# Antibody mutants against a Leptospira STAS domain protein

The target is a STAS domain protein from Leptospira: MSETPETIEITPDLATLFNDYYAFRTVLMDAVAKKPKNIVLNLGGIPMMNSVAISSLVWFLKNARSQGISCTISAIHPDLLNTFEILNLKEYLDAQ

The starting antibody Fv, numbered sequentially along each chain: VH: QVQLVQSGAEVKKPGSSVKVSCKASGGTAKRYTISWVRQAPGQGLEYLGWILVEYGITKYNEKFKGRVTITADKSTSTAYMELSSLRSEDTAVYYCARTDFINVIDDPLPYWGQGTMVTVSS VL: DVVMTQSPLSLPVTLGQPASISCRSSQSLVNDTGDNLLYWFQQRPGQSPRRLIYKASNRDSGVPDRFSGSGSGTDFTLKISRVEAEDVGVYYCMQDINSIPTFGQGTKLEIK

Co-folded model of the target and the binder:
Amino acid sequence: MSETPETIEITPDLATLFNDYYAFRTVLMDAVAKKPKNIVLNLGGIPMMNSVAISSLVWFLKNARSQGISCTISAIHPDLLNTFEILNLKEYLDAQ
Amino acid sequence: QVQLVQSGAEVKKPGSSVKVSCKASGGTAKRYTISWVRQAPGQGLEYLGWILVEYGITKYNEKFKGRVTITADKSTSTAYMELSSLRSEDTAVYYCARTDFINVIDDPLPYWGQGTMVTVSS
Amino acid sequence: DVVMTQSPLSLPVTLGQPASISCRSSQSLVNDTGDNLLYWFQQRPGQSPRRLIYKASNRDSGVPDRFSGSGSGTDFTLKISRVEAEDVGVYYCMQDINSIPTFGQGTKLEIK
Repeated sequence: MSETPETIEITPDLATLFNDYYAFRTVLMDAVAKKPKNIVLNLGGIPMMNSVAISSLVWFLKNARSQGISCTISAIHPDLLNTFEILNLKEYLDAQ
Repeated sequence: QVQLVQSGAEVKKPGSSVKVSCKASGGTAKRYTISWVRQAPGQGLEYLGWILVEYGITKYNEKFKGRVTITADKSTSTAYMELSSLRSEDTAVYYCARTDFINVIDDPLPYWGQGTMVTVSS
Repeated sequence: DVVMTQSPLSLPVTLGQPASISCRSSQSLVNDTGDNLLYWFQQRPGQSPRRLIYKASNRDSGVPDRFSGSGSGTDFTLKISRVEAEDVGVYYCMQDINSIPTFGQGTKLEIK
């Protein structure tokens, strides 16, 4: 039997986030389905997201944490952080 | 205030190409897309594709795959749409439209250019 | 492909009377946070399209309050409570749930 992965690292790219609204959601869903102990998101290269991508990230953070998975944002672009602050969604980033 | 000014009308022969420009001015958004939408005479609106100008990221309607190329020059805030292998069915008014990302939520197509008539005839 | 179907395609209306335009999508337009990604545009004769309604029910700035949008999921409606002469034109719904929007066929509103 395969061992449960300890940590899954995710680093999305800007082009994929805009070219396929659901590609990001699929990556997140696949990670949760593997039931790791930790998921680490690197958003340092992502200055912006559209509304679909933001929705997917919020859903992911809520869903993964409800299953006991530790979610850490290892880096976040300053412009994206400001976006979450304006939307009053920063709490999802802080509750790693 | 965002303004989108398009290049002038074009008359083209079948098999040739057309390149329409769209110059954006007056906005405060650092990041925005320029979309291209066309309308054949007496017909509805048809989406061609978009470009995220700051990063050159594009997406095309599959119907036009291989015939449409969207580019931009961010130093002049100008986007271009080139349609190749023209047919009579490509006769239409071509619009550019802009979506800004200032307010952190994408806001599709609030700003439209005046349109560019492209006529394809022998 | 998300197919957008409008009805009616032609809508003659008497001045001062209400008008109602239906838009149906081939799949749900609701995103993960409950927003309906459905938009309404007006195109007056000889003009570029103008957005009227965003996210199904929100009027754009400068749009008269006689225009209202409603619906969710796959079924949406644009209503004009009292049609005025300036309302003549073609109305389009548009979805933006994917990275390539699609439009309905258009509804031509005329004063009879």

All structures and binding outcomes here are computed predictions, not measurements.

## 1. Heavy-chain Lys59

Lys59 rests against target Asn19 and hydrogen-bonds to its backbone. Does leucine in place of Lys59 impair binding?

Result: No; predicted binding stays about the same, and the starting design is kept. Leucine still touches Asn19 but cannot form the bond, which appears dispensable here.

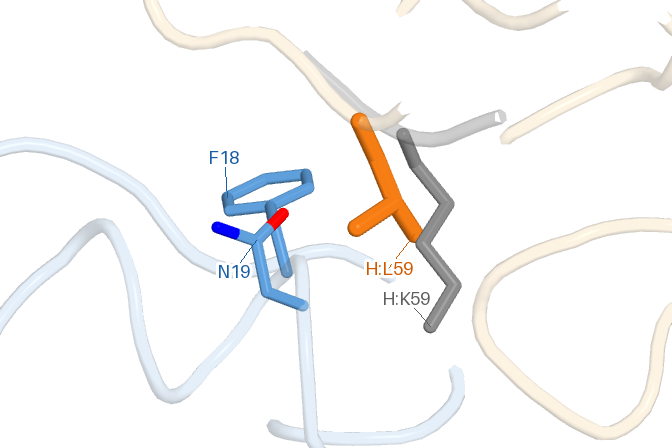
Leucine (orange) in place of heavy-chain Lys59 (gray), with target Phe18 and Asn19 (blue). The close-ups each come from a single predicted structure, whose polar contacts are dashed; the discussion ignores those that don't recur across predictions.

## 2. Light-chain Ser99

Ser99 hydrogen-bonds to the target's Asn19 backbone and touches its Tyr21. Is glutamate in place of Ser99 bad news for binding?

Result: No, the prediction is good news, and this becomes the best design so far. Glutamate lies along target Asn19, Asp20 and Tyr21 and bonds to the Tyr21 backbone. Heavy-chain Trp50 and Thr58 also gain contact with Asn19. These gains probably outweigh repulsion from Asp20.

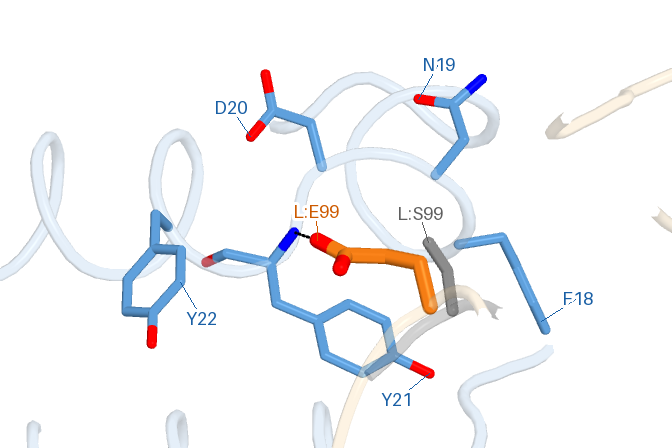
Glutamate in place of light-chain Ser99, with target Asn19, Asp20 and Tyr21.

## 3. Light-chain Thr33

Thr33 sits against target Ser55. What consequence do you predict for target engagement with serine in place of Thr33?

Result: Probably no change in engagement, so threonine stays. Serine keeps the contact, suggesting that threonine's methyl group adds little.

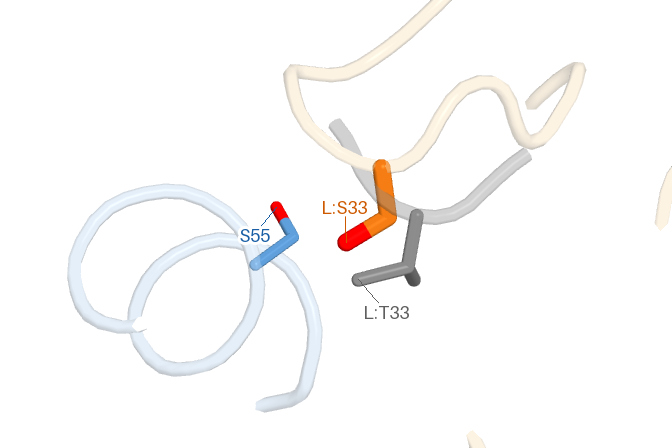
Serine in place of light-chain Thr33, with target Ser55.

## 4. Light-chain Asn98

Asn98 only grazes target Tyr21. True or false: glutamine in place of Asn98 makes a weaker binder?

Result: False; predicted binding strengthens, and glutamine is carried forward. It too only grazes Tyr21. Elsewhere, heavy-chain Asp106 settles against target Ser51, while light-chain Asp32 loses a hydrogen bond to target Ser56. The contacts do not clearly explain the gain.

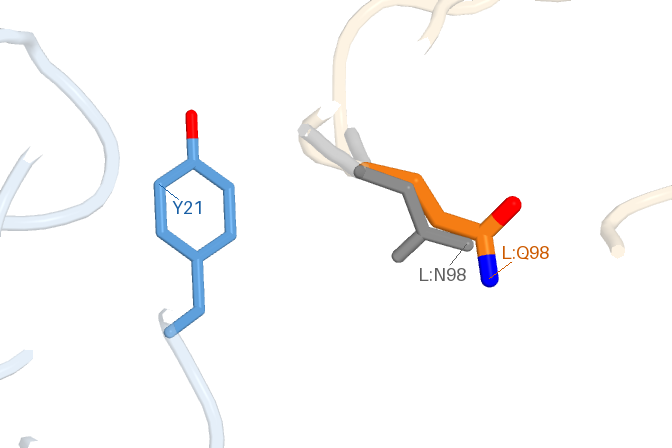
Glutamine in place of light-chain Asn98, with target Tyr21.

## 5. Light-chain Ile97 and Glu99

Ile97 brushes target Tyr21 and Val52, while Glu99 bonds to the Tyr21 backbone. What is the likely effect of valine in place of Ile97 together with threonine in place of Glu99?

Result: Likely a large loss in binding; neither change is kept. Valine makes only marginal contact. Threonine touches target Asn19 and Tyr21 without the bond, and heavy-chain Trp50 and Thr58 let go of Asn19. Position 99 is the likelier cause, though this mutant cannot separate the two.

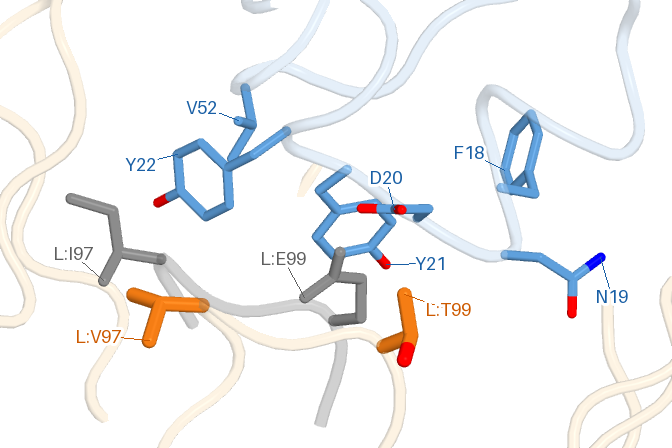
Valine and threonine in place of light-chain Ile97 and Glu99, with target Asn19, Tyr21 and Val52.

## 6. Heavy-chain Val104 and light-chain Ile97

Val104 has no stable target contact, and Ile97 brushes target Tyr21 and Val52. Does glycine in place of Val104, with methionine in place of Ile97, compromise recognition?

Result: No, predicted recognition improves, and both changes join the best design so far. Both new residues make only faint contact, but the backbone of heavy-chain Asn103 now hydrogen-bonds to target Thr83. Glycine's flexibility may let the loop settle there, although neither change can be credited alone.

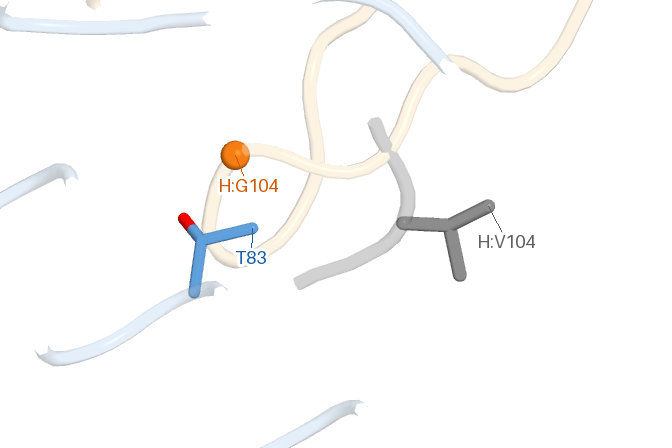
Glycine in place of heavy-chain Val104, with target Thr83 and the old binder laid onto the new pose.

## 7. Light-chain Asp96

Asp96 just reaches target Val52. Does proline in place of Asp96 impair binding?

Result: Yes, modelled binding is impaired, so aspartate stays. Proline makes no lasting contact, and heavy-chain Asp106 loses its hold on target Asn50 and the Ser51 backbone. The rigid ring may reshape its loop and disturb the neighboring one.

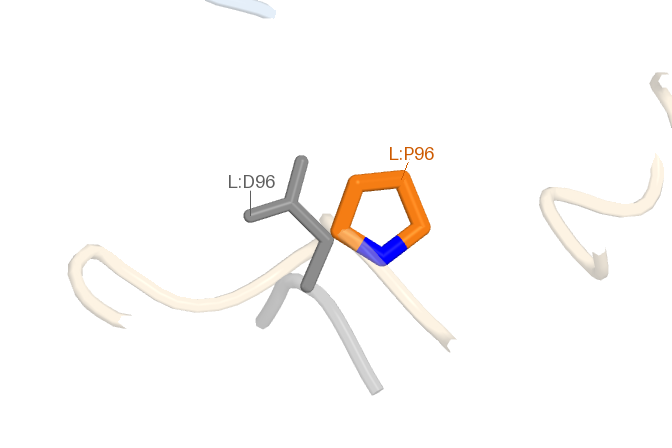
Proline in place of light-chain Asp96, with no target residue close enough to draw.

## 8. Light-chain Glu99

Glu99 touches target Asn19 and Tyr21, bonding to the latter's backbone. Is serine in place of Glu99 bad news for binding?

Result: Yes, the prediction is very bad news, and glutamate stays. Serine bonds to the Asn19 backbone instead, and heavy-chain Trp50 and Thr58 lose Asn19. A new salt bridge from light-chain Asp32 to target Arg25 does not compensate. Serine probably lacks the reach or charge needed here.

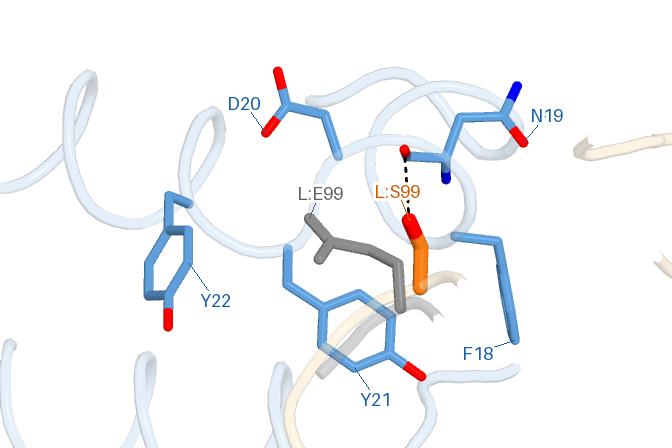
Serine in place of light-chain Glu99, with target Asn19, Asp20 and Tyr21.

## 9. Light-chain Thr33

Thr33 now only skims target Ser55 and Leu89. What consequence do you predict for engagement with glutamine in place of Thr33?

Result: Probably no real change, and threonine is retained. Glutamine hydrogen-bonds to Ser55, but light-chain Asn31 loses contact with that residue, so the effects may cancel.

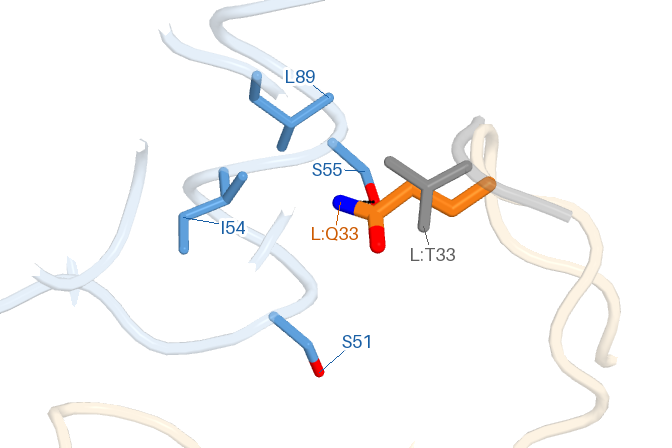
Glutamine in place of light-chain Thr33, with target Ser51, Ile54, Ser55 and Leu89.

## 10. Heavy-chain Tyr55

Tyr55 lies against target Leu14, Pro47 and Met48. True or false: lysine in place of Tyr55 makes a weaker binder?

Result: True; it is predicted to be far weaker, and tyrosine stays. The mutant cannot be placed reliably on the target, so its contacts are unknown. A flexible, charged side chain probably suits this nonpolar patch much less than a ring does.

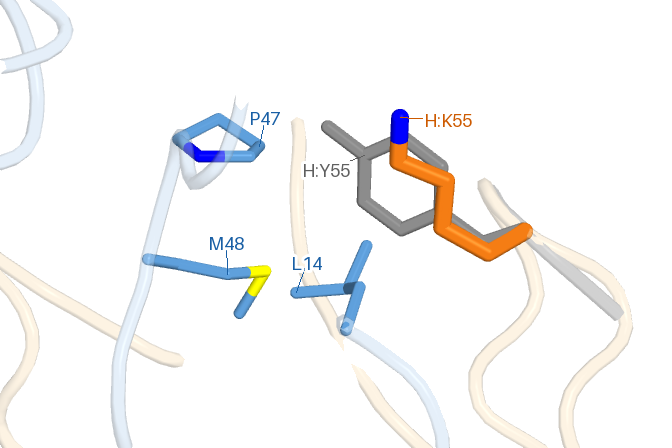
Lysine in place of heavy-chain Tyr55, laid onto the earlier design's pose, with target Leu14, Pro47 and Met48.

## 11. Light-chain Leu37

Leu37 makes glancing contact with target Val52. What is the likely effect of tyrosine in place of Leu37?

Result: Likely a large loss in binding, so leucine stays. Tyrosine presses against target Ser51 and Val52 and hydrogen-bonds to Ser51. However, other binder residues lose contacts with target Asn19, Ser55 and Thr83, suggesting that the bulky ring shifts the overall fit.

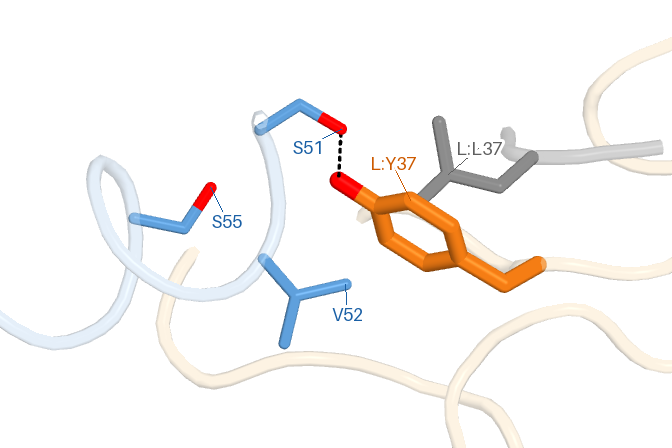
Tyrosine in place of light-chain Leu37, with target Ser51, Val52 and Ser55.

## 12. Heavy-chain Asp106

Asp106 touches target Asn50 and hydrogen-bonds to both the backbone and side chain of target Ser51. Does glutamine in place of Asp106 compromise recognition?

Result: Yes, predicted recognition is compromised, and aspartate stays. Glutamine keeps those contacts, but heavy-chain Phe101 loses target Asn50, and heavy-chain Trp50 and Thr58 lose target Asn19. Accommodating a longer side chain may displace them.

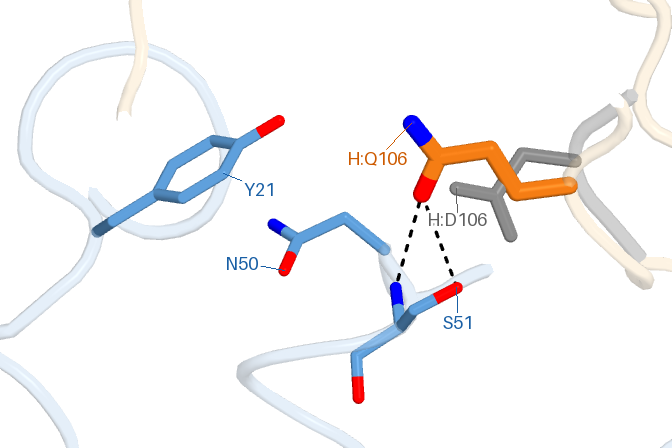
Glutamine in place of heavy-chain Asp106, with target Tyr21, Asn50 and Ser51.

## 13. Heavy-chain Tyr55 and Asp106

Tyr55 covers target Leu14, Pro47 and Met48, while Asp106 bonds to target Ser51. Does glutamate in place of each impair binding?

Result: Yes, modelled binding is severely impaired; neither change is kept. Glu55 touches only Leu14, and Glu106 loses the Ser51 bonds despite retaining the charge. Charge on a nonpolar patch and excess length at position 106 may both contribute.

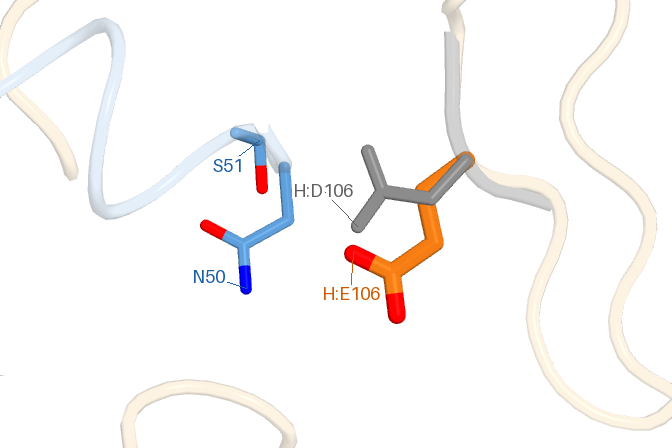
Glutamate in place of heavy-chain Asp106, with target Asn50 and Ser51.

## 14. Light-chain Glu99

Glu99 contacts target Asn19 and bonds to the target's Tyr21 backbone. Is threonine in place of Glu99, on its own, bad news for binding?

Result: Yes, very bad news for predicted binding, and glutamate stays. Threonine touches only Asn19, from which heavy-chain Trp50 and Thr58 again withdraw. Like serine, it probably cannot reproduce glutamate's bond, which could also account for the loss in mutant 5.

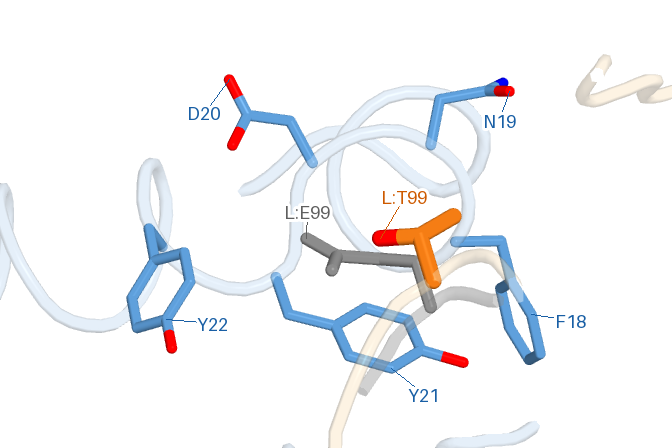
Threonine in place of light-chain Glu99, with target Asn19, Asp20 and Tyr21.

## 15. Heavy-chain Trp50

Trp50 rests on target Phe18 and Asn19. What consequence do you predict for engagement with asparagine in place of Trp50?

Result: Probably weaker engagement, so tryptophan stays. Asparagine has no stable contact. Heavy-chain Thr33 picks up Phe18, but heavy-chain Leu52 and Tyr55 lose target Met48. The broad ring seems to fill space that a small polar group cannot.

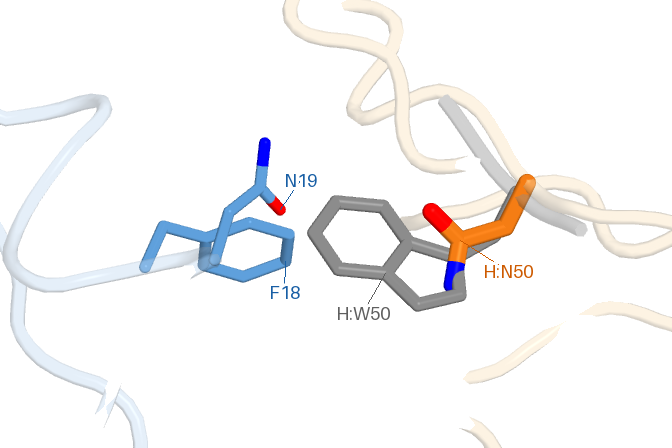
Asparagine in place of heavy-chain Trp50, with target Phe18 and Asn19.

## 16. Heavy-chain Tyr55 and light-chain Asp32

Tyr55 covers target Leu14, Pro47 and Met48, while Asp32 touches target Ser55 and Trp59. True or false: phenylalanine in place of Tyr55, with asparagine in place of Asp32, makes a weaker binder?

Result: False; predicted binding barely shifts, and neither change is kept. Both residues preserve the old contacts, and asparagine adds hydrogen bonds to Ser55. Tyrosine's ring probably matters more than its hydroxyl, although the changes could offset each other.

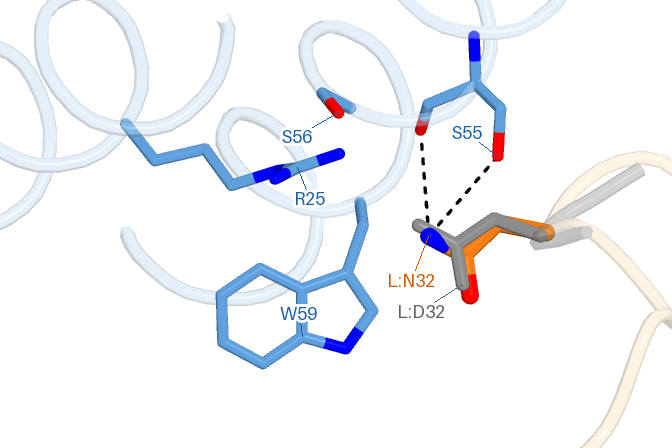
Asparagine in place of light-chain Asp32, with target Arg25, Ser55, Ser56 and Trp59.

## What this target wants from a binder

The best design overall is mutant 6, predicted to bind far better than the start. It carries heavy-chain Gly104 and light-chain Met97, Gln98 and Glu99: VH: QVQLVQSGAEVKKPGSSVKVSCKASGGTAKRYTISWVRQAPGQGLEYLGWILVEYGITKYNEKFKGRVTITADKSTSTAYMELSSLRSEDTAVYYCARTDFINGIDDPLPYWGQGTMVTVSS VL: DVVMTQSPLSLPVTLGQPASISCRSSQSLVNDTGDNLLYWFQQRPGQSPRRLIYKASNRDSGVPDRFSGSGSGTDFTLKISRVEAEDVGVYYCMQDMQEIPTFGQGTKLEIK

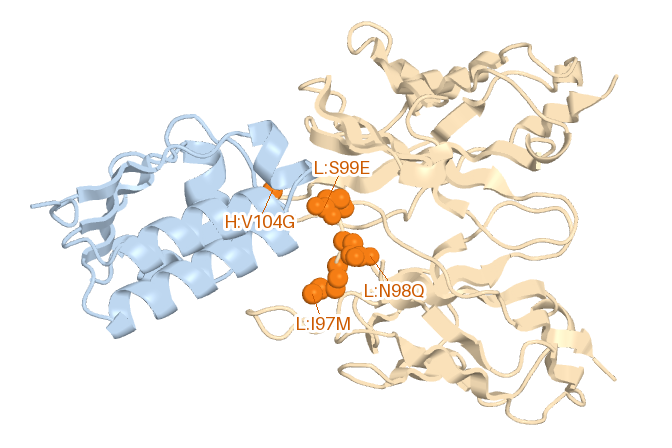
The final complex, with the target pale blue, the binder pale orange and side chains that differ from the start as orange spheres.

The predictions favor aromatic and nonpolar side chains over target Leu14, Phe18, Pro47 and Met48, supplied by heavy-chain Trp50, Leu52, Tyr55, Ile57 and Phe101. Position 50 appears to need bulk, and position 55 a ring.

Around this patch, they favor polar groups of suitable length: a long glutamate at light-chain 99 for the target's Tyr21 backbone, and a short aspartate at heavy-chain 106 for target Ser51. Heavy-chain Arg31 adds a salt bridge to target Asp79, and heavy-chain Asn103 a backbone bond to target Thr83. Heavy-chain 59 and light-chain 33 tolerate the changes tried.

In the heavy chain, the predictions argue against charge at 55, a small polar residue at 50 and longer side chains at 106. In the light chain, they argue against serine or threonine at 99, proline at 96 and tyrosine at 37, where new local contacts come with losses elsewhere.